Q: The target is a DUF3408 domain-containing protein, possibly just one domain of it: MITTKITIKPHLAEYIIGKYNACELGPIRFPDRDDLYHTVFSLTEKRPNNCPVDSGNLELVLPERREGKSPLTFNYLGYRSVKIIEKKIETRLWAELHDLIDENKHFYGIQYIESVAYFMRKYAIVSISEDALLKNYYRWREIVRQKKRRRSYQKREL

The starting minibinder is: GGMTVKDMLKILRQLEKNVNASGLIRVYFALGQKPNGKYVVLNEDGKPIVESKDLEEAARKVVEYILKLNPKLKEVVDRALEEAEEEIKRD

The predicted pose of the binder on its target:
């Protein structure tokens, strides 16, 4: 088992650890069918000469079952690759949170702030505030409202 | 009077804290109220485990849910309820 450590925003690391390791302190292994597994595999490169020891707040198990890219040789994630991985994790966090807030309100009458608090407790997210997550939801809801307005206007012209 | 939503939330948070600290199971609850007045409690998988117009009944059913998952948690749950009651009295 070959691993590497990366540094991403703390709340994103907490989310991934909470989601995939259920509070274990071991390296994160993405399922083979997960888009993150394929993303990490596509981004691994040959390790540069004199590369420092990996450090960071998220330790990943490198994909091993692909012909052509052995993790014994292809075990480096550069700065840009880490940013791509971070962005995909962030997009996933927001999508899950926004869906949770909407569904919980619609089906069960759960207050928005309560859904945020529940999400944070479930994944042990502590490095970002409830208010910051809630503000992100309101920004997203406004974007969706504006897109619905544009689509309604376009339909009327047809 | 009767139990308030704030009281229920304190009970749920204390149950989560004490049960999760035991290391035996992990539970998380969300509380809502439908337009028909019924309270709903979701578990850690987002599934409704309680639906009731009475918050005291809802609290009992949450306790039943925890004990069904692991009966050895009886003393942990009893302590959580005592601690929640103390917190409610301070408010």
């Amino acid at each position: 088992m070959i691993t590497t450590k990366i540094t991403i925003k703390p709340h994103l690391a907490e989310y991934i650890i909470g989601k995939y390791n259920a509070c274990e302190l071991g390296p994160i292994r993405f399922p083979d069918r997960d888009d993150l597994y394929h993303t990490v595999f596509s981004l691994t490169e040959k390790r540069p000469n004199n590369c420092p020891v990996d450090s960071g707040n998220l330790e990943l198990v490198l994909p091993e079952r692909r012909e052509g890219k052995s993790p014994l040789t292809f075990n480096y994630l550069g700065y840009r690759s880490v940013k791509i991985i971070e962005k995909k994790i962030e997009t996933r966090l927001w999508a899950e949170l926004h869906d949770l807030i909407d569904e919980n309100k619609h089906f069960y009458g759960i207050q928005y702030i309560e859904s945020v608090a529940y999400f944070m407790r479930k994944y042990a997210i502590v490095s970002i505030s409830e208010d910051a997550l809630l503000k992100n939801y309101y920004r997203w809801r406004e974007i969706v409202r504006q897109k619905k307005r544009r689509r309604s206007y376009q339909k009327r012209e047809l | 009077g009767g139990m308030t939503v704030k009281d229920m939330l304190k009970i749920l948070r204390q149950l989560e804290k004490n049960v999760n600290a035991s290391g035996l199971i992990r539970v998380y609850f969300a509380l809502g109220q439908k337009p028909n007045g019924k309270y709903v409690v979701l578990n850690e998988d987002g599934k409704p485990i309680v639906e009731s117009k009475d918050l005291e009944e809802a609290a009992r059913k949450v306790v039943e849910y925890i004990l069904k998952l692991n009966p050895k948690l009886k003393e942990v749950v009893d302590r959580a309820l005592e601690e929640a009651e103390e917190e409610i009295k301070r408010d």

Where do they meet?

A: The site centres on the target's helical residues Tyr108, Glu114, Tyr118, Arg121 and Lys122, with Gly109 and Ile110 in a loop. The binder meets them with its first helix, two strands and nearby loops. All structures and outcomes here are computed predictions, and none comes from an experiment.

Q: What does Arg13Tyr do in the binder's first helix?

A: It is far inferior to the start by the score. Arg13 forms a salt bridge with the target's Glu114 and rests against Arg121 despite their like charges. With tyrosine, the binder has no reliable placement, which suggests that the salt bridge outweighs the repulsion.

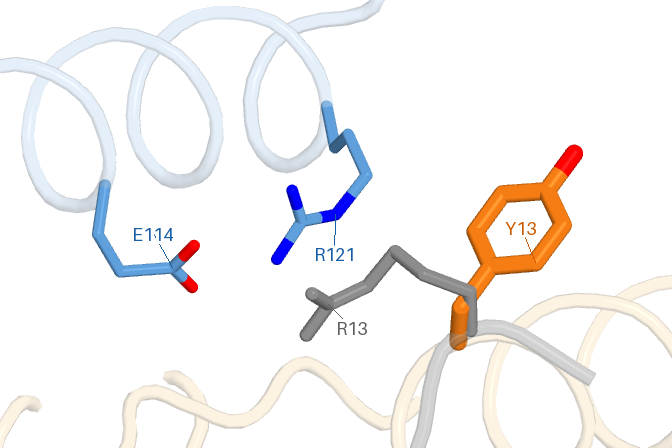
Arg13Tyr beside the target's Glu114 and Arg121, with the old side chain gray, the new one orange and target residues blue. In every panel, a dashed line is a polar contact in that particular model; the text follows the consensus of the predictions, so the two can differ.

Q: And Gly32Ala, in the first strand?

A: This variant is also far inferior. Gly32 only grazes the target's Tyr108, Gly109 and Ile110, yet alanine leaves the complex uncertain. There may be no room for even a methyl group where this strand meets the target.

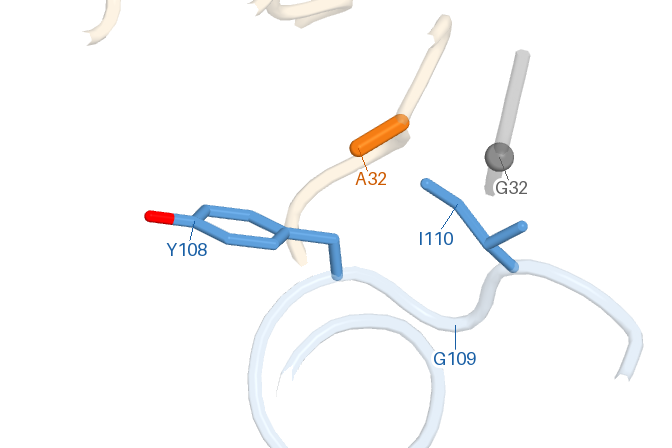
Gly32Ala with the target's Tyr108, Gly109 and Ile110.

Q: How does the loop swap Tyr28Asp fare?

A: By the score, it is inferior by a wide margin. The binder's tyrosine lies against the target's Tyr118, Arg121 and Lys122, while aspartate yields no dependable arrangement. A negative charge near two basic residues apparently cannot replace the ring's broad surface.

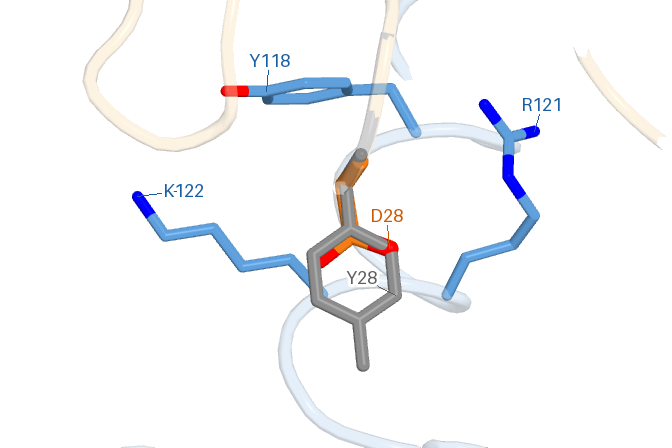
Tyr28Asp, laid onto the earlier design's pose, with the target's Tyr118, Arg121 and Lys122.

Q: What about Pro48Val, in a later loop?

A: It is far inferior to the start. Both residues touch the target's Tyr108, but with valine the binder's Gln33 loses its backbone hydrogen bond to the target's Gly109. Proline's rigidity may help keep that region aligned.

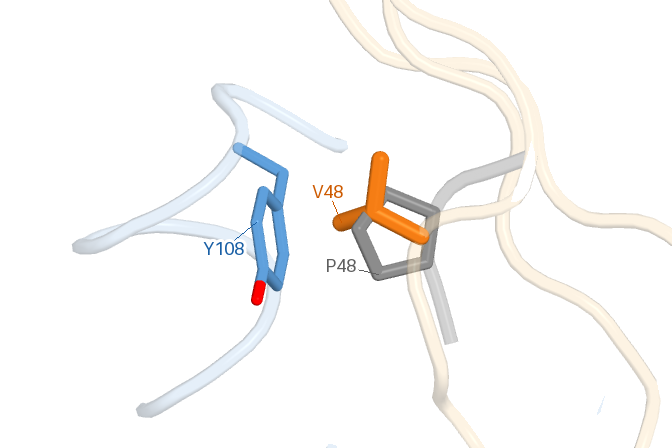
Pro48Val next to the target's Tyr108.

Q: What happens with Phe29Ile, just before the first strand?

A: The result is again far inferior. The backbone of Phe29 hydrogen-bonds to the target's Arg121, and with isoleucine no convincing complex emerges. Since that bond uses the backbone, the ring may matter indirectly, by shaping the loop.

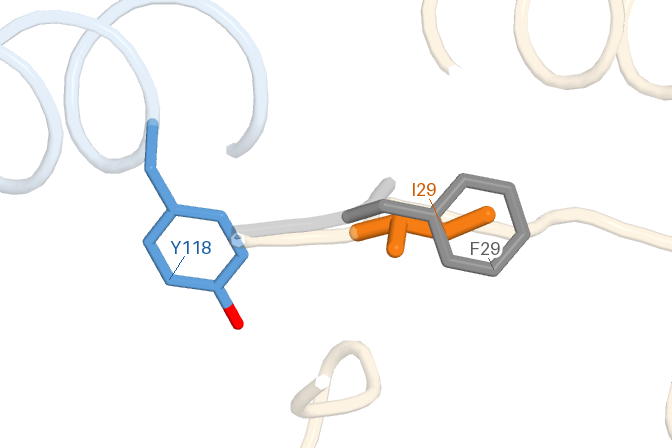
Phe29Ile near the target's Tyr118.

Q: And Ala30Glu, on the first strand itself?

A: That variant is far inferior by the score. Alanine sits against the target's Tyr118, whereas glutamate leaves the binder's position unresolved. A longer, charged side chain probably fits poorly against that ring.

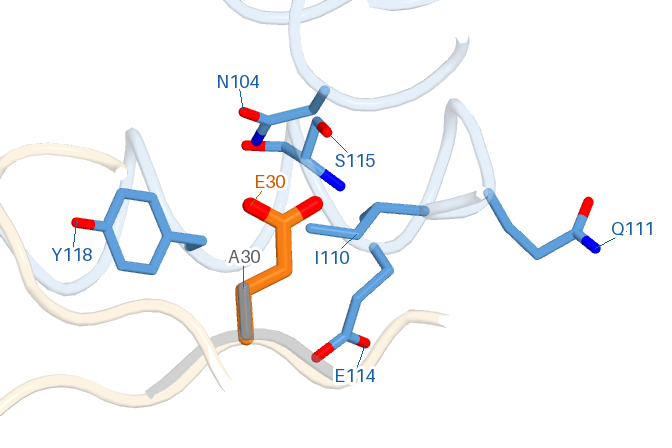
Ala30Glu, laid onto the earlier design's pose, among target residues including Ile110, Glu114 and Tyr118.

Q: How does Ala30Ser compare?

A: It is inferior to the start, though less severely. Serine only brushes the target's Ile110, Glu114 and Tyr118. Backbone hydrogen bonds also vanish from the binder's Gln33, Asn43 and Glu44 to the target's Gly109, Tyr118 and Lys122, respectively. Even a small polar group seems to disturb the fit.

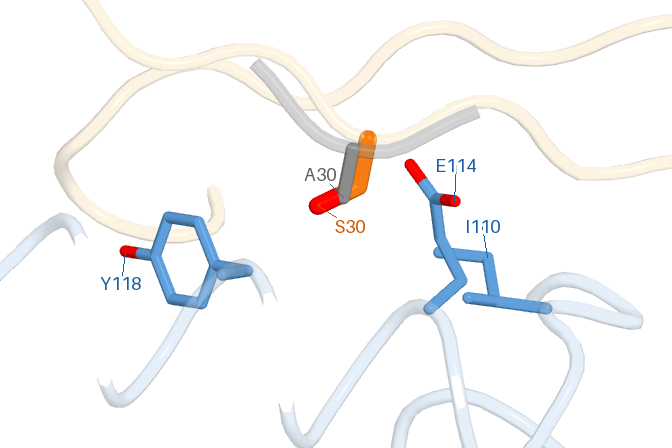
Ala30Ser with the target's Ile110, Glu114 and Tyr118.

Q: What does Leu9Lys do in the first helix?

A: It is superior by the score and is carried forward in the best design so far. Both residues make only glancing contact with the target's Glu114 in this comparison, so the contacts alone do not explain the gain. Attraction between lysine and that glutamate is a plausible reason.

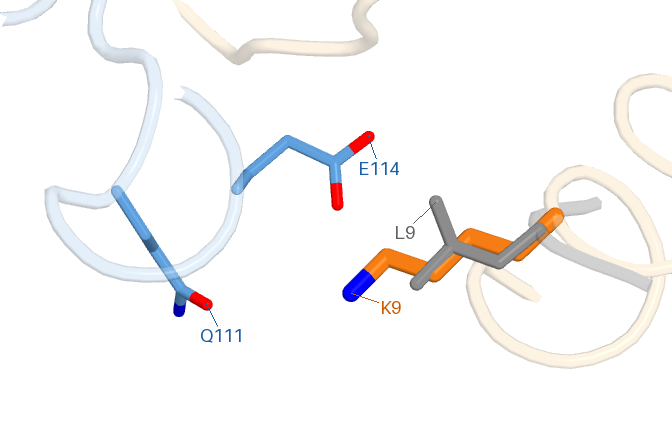
Leu9Lys near the target's Gln111 and Glu114.

Q: With Lys9 in place, what about Ala30Tyr?

A: It is far inferior to the best design so far. Alanine's contact with the target's Tyr118 gives way to a complex that cannot be placed reliably. Taken with glutamate and serine, this suggests that the position needs to be both small and nonpolar.

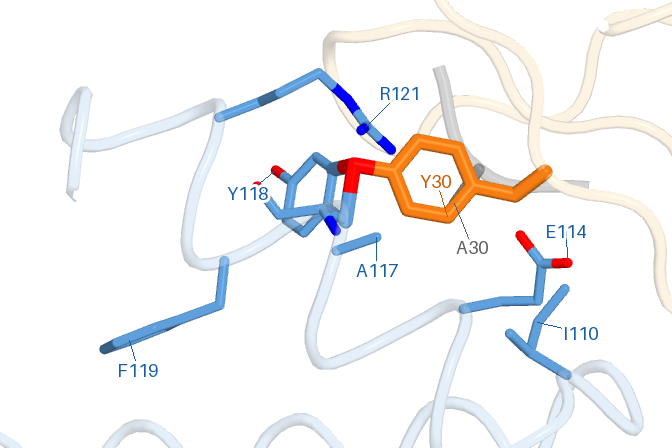
Ala30Tyr among target residues including Ile110, Glu114, Tyr118 and Arg121.

Q: And Asn18Leu, in the first helix?

A: The two designs are about level by the score, and the swap is not kept. Neither residue has a lasting contact with the target, which may be why the change matters little.

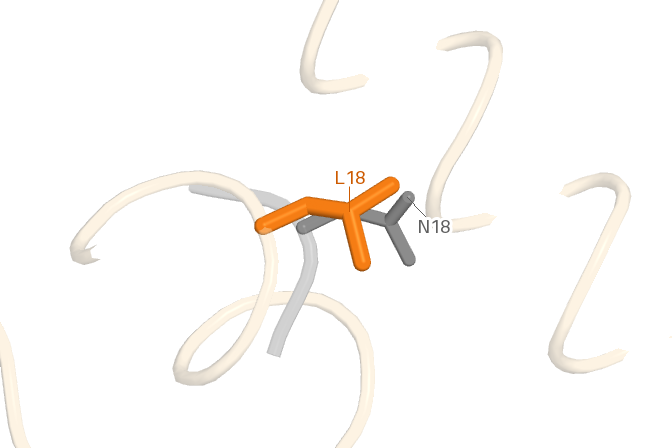
Asn18Leu, with no target residue close enough to be drawn.

Q: What comes of Asn43Leu, in the loop after the second strand?

A: A far inferior variant. The backbone of Asn43 hydrogen-bonds to the target's Tyr118, which leucine scarcely reaches, and the binder's Glu44 loses its backbone bond to the target's Lys122. Asparagine often stabilises turns and may do so here.

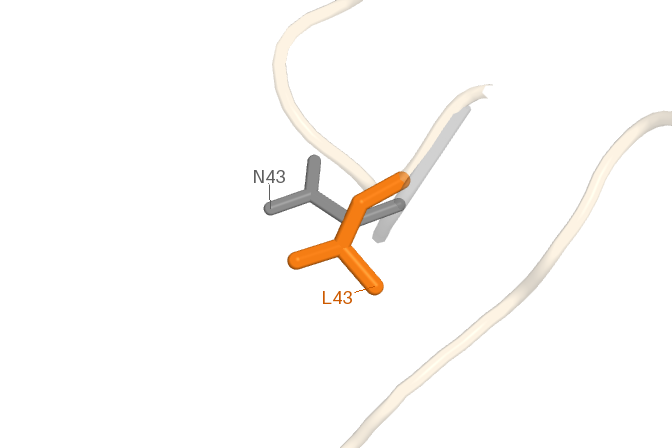
Asn43Leu, shown without target residues because none is near enough.

Q: How does Lys34Phe fare in the first strand?

A: By the score it is inferior. Phenylalanine leans on the target's Tyr108 as lysine does, but the binder's neighbouring Gln33 loses its backbone bond to the target's Gly109. The ring may nudge the strand out of position.

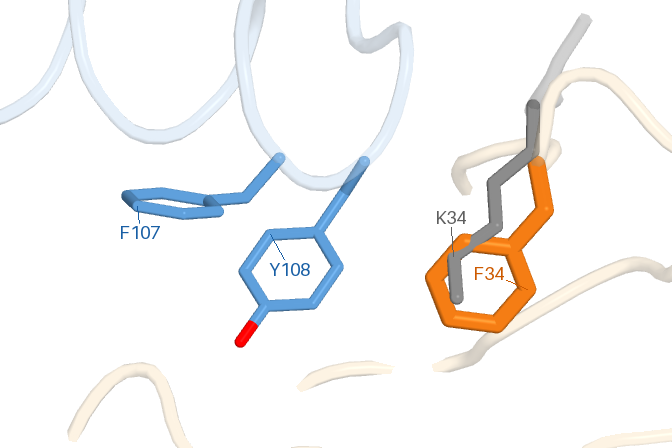
Lys34Phe beside the target's Phe107 and Tyr108.

Q: What about the loop swap Glu44Tyr?

A: It is inferior by a large margin. Glu44 makes backbone hydrogen bonds to the target's Tyr118 and Lys122, and tyrosine leaves no trustworthy docking. The bulky ring might distort the loop, or the negative charge might be missed near that lysine.

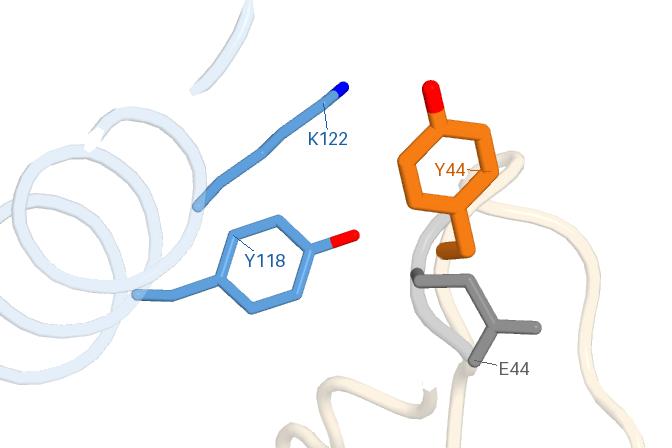
Glu44Tyr with the target's Tyr118 and Lys122.

Q: And Lys34Arg?

A: This is inferior to the best design so far. Arginine keeps the contact with the target's Tyr108 and adds a hydrogen bond to the backbone of the target's Phe107, so the contacts do not account for the decline.

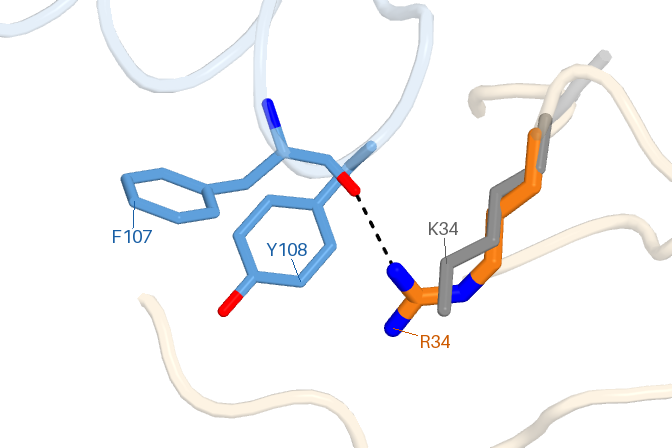
Lys34Arg beside the target's Phe107 and Tyr108.

Q: What does Leu42Ile do in the second strand?

A: It is far superior by the score, and joins Lys9 in the best design so far. Leucine contacts the target's Tyr108 and Ile110, and isoleucine keeps both while also reaching Tyr118. The binder's Ala30 gains contact with the target's Ile110 too. Branching closer to the backbone seems to fit this hydrophobic patch more snugly.

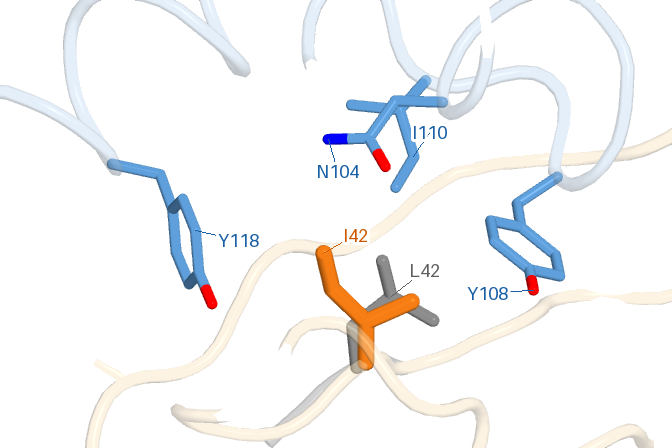
Leu42Ile with the target's Asn104, Tyr108, Ile110 and Tyr118.

Q: On that background, how does Glu44Asp do?

A: It is inferior. Aspartate retains the backbone bonds to the target's Tyr118 and Lys122, but the binder's Gly46 loses its own to that tyrosine. Charge alone is evidently not enough, and glutamate may support the loop's shape better than either replacement.

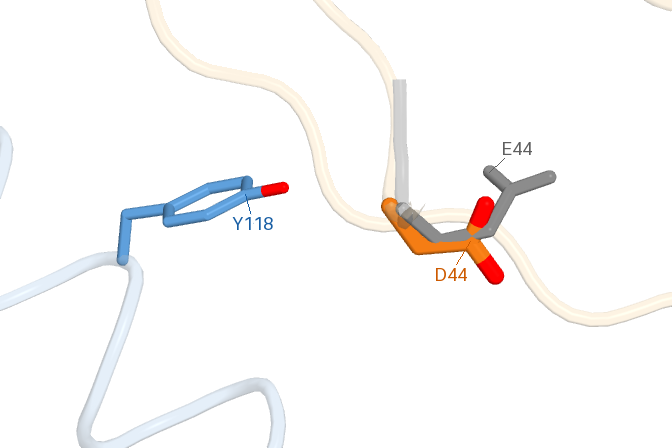
Glu44Asp near the target's Tyr118.

Q: And Glu16Trp, in the first helix?

A: The variant is inferior by the score. A salt bridge with the target's Arg121 becomes simple packing, and the binder's Arg13 loses both its packing and its like-charge proximity to that arginine. The binder's Arg26 gains contact with the target's Cys23, but the new contacts apparently do not repay the losses.

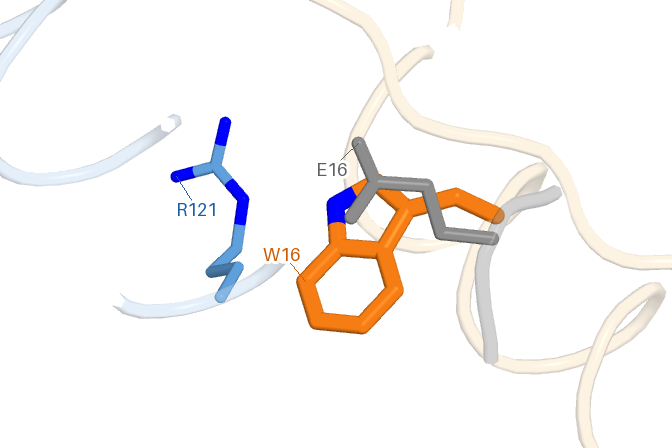
Glu16Trp beside the target's Arg121.

Q: Which design is best overall?

A: Leu9Lys/Leu42Ile, which is far superior to the start by the score. Its interface is predicted with confidence, and in this final model Lys9 lies against the target's Glu114 and forms a salt bridge with it.

Its sequence is: GGMTVKDMKKILRQLEKNVNASGLIRVYFALGQKPNGKYVVINEDGKPIVESKDLEEAARKVVEYILKLNPKLKEVVDRALEEAEEEIKRD

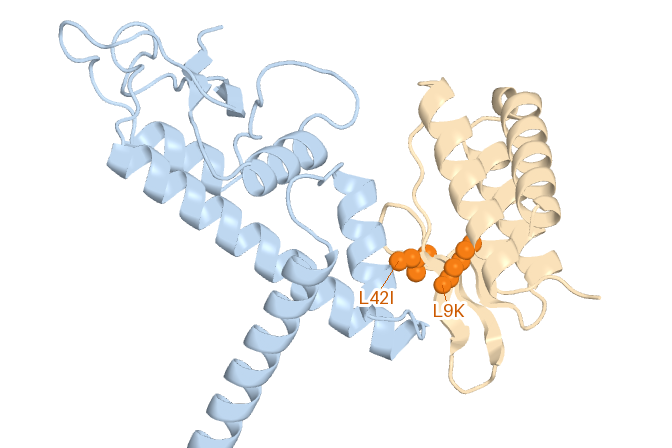
The whole final complex, with the target pale blue, the binder pale orange and the side chains that differ from the start as orange spheres.

Q: So what does this target want from a binder?

A: The predictions favor close nonpolar packing on the target's Tyr108, Ile110 and Tyr118. The binder supplies it with isoleucine at 42 and a small alanine at 30, supported by Val40 and Pro48, while its Tyr28 ring covers the target's Tyr118, Arg121 and Lys122.

They also favor complementary charges on the binder's helix: positive Lys9 and Arg13 near the target's Glu114, although only Lys9 bridges to it in the final model, and negative Glu16 opposite the target's Arg121.

Backbone hydrogen bonds from the binder's Phe29, Gln33, Asn43, Glu44 and Gly46 complete the interface. Keeping those residues, along with Gly32 and Lys34, looks safest. The predictions disfavor bulk or polarity at 30, even a methyl group at 32, and trading the charged residues at 13, 16, 34 or 44 for aromatic rings.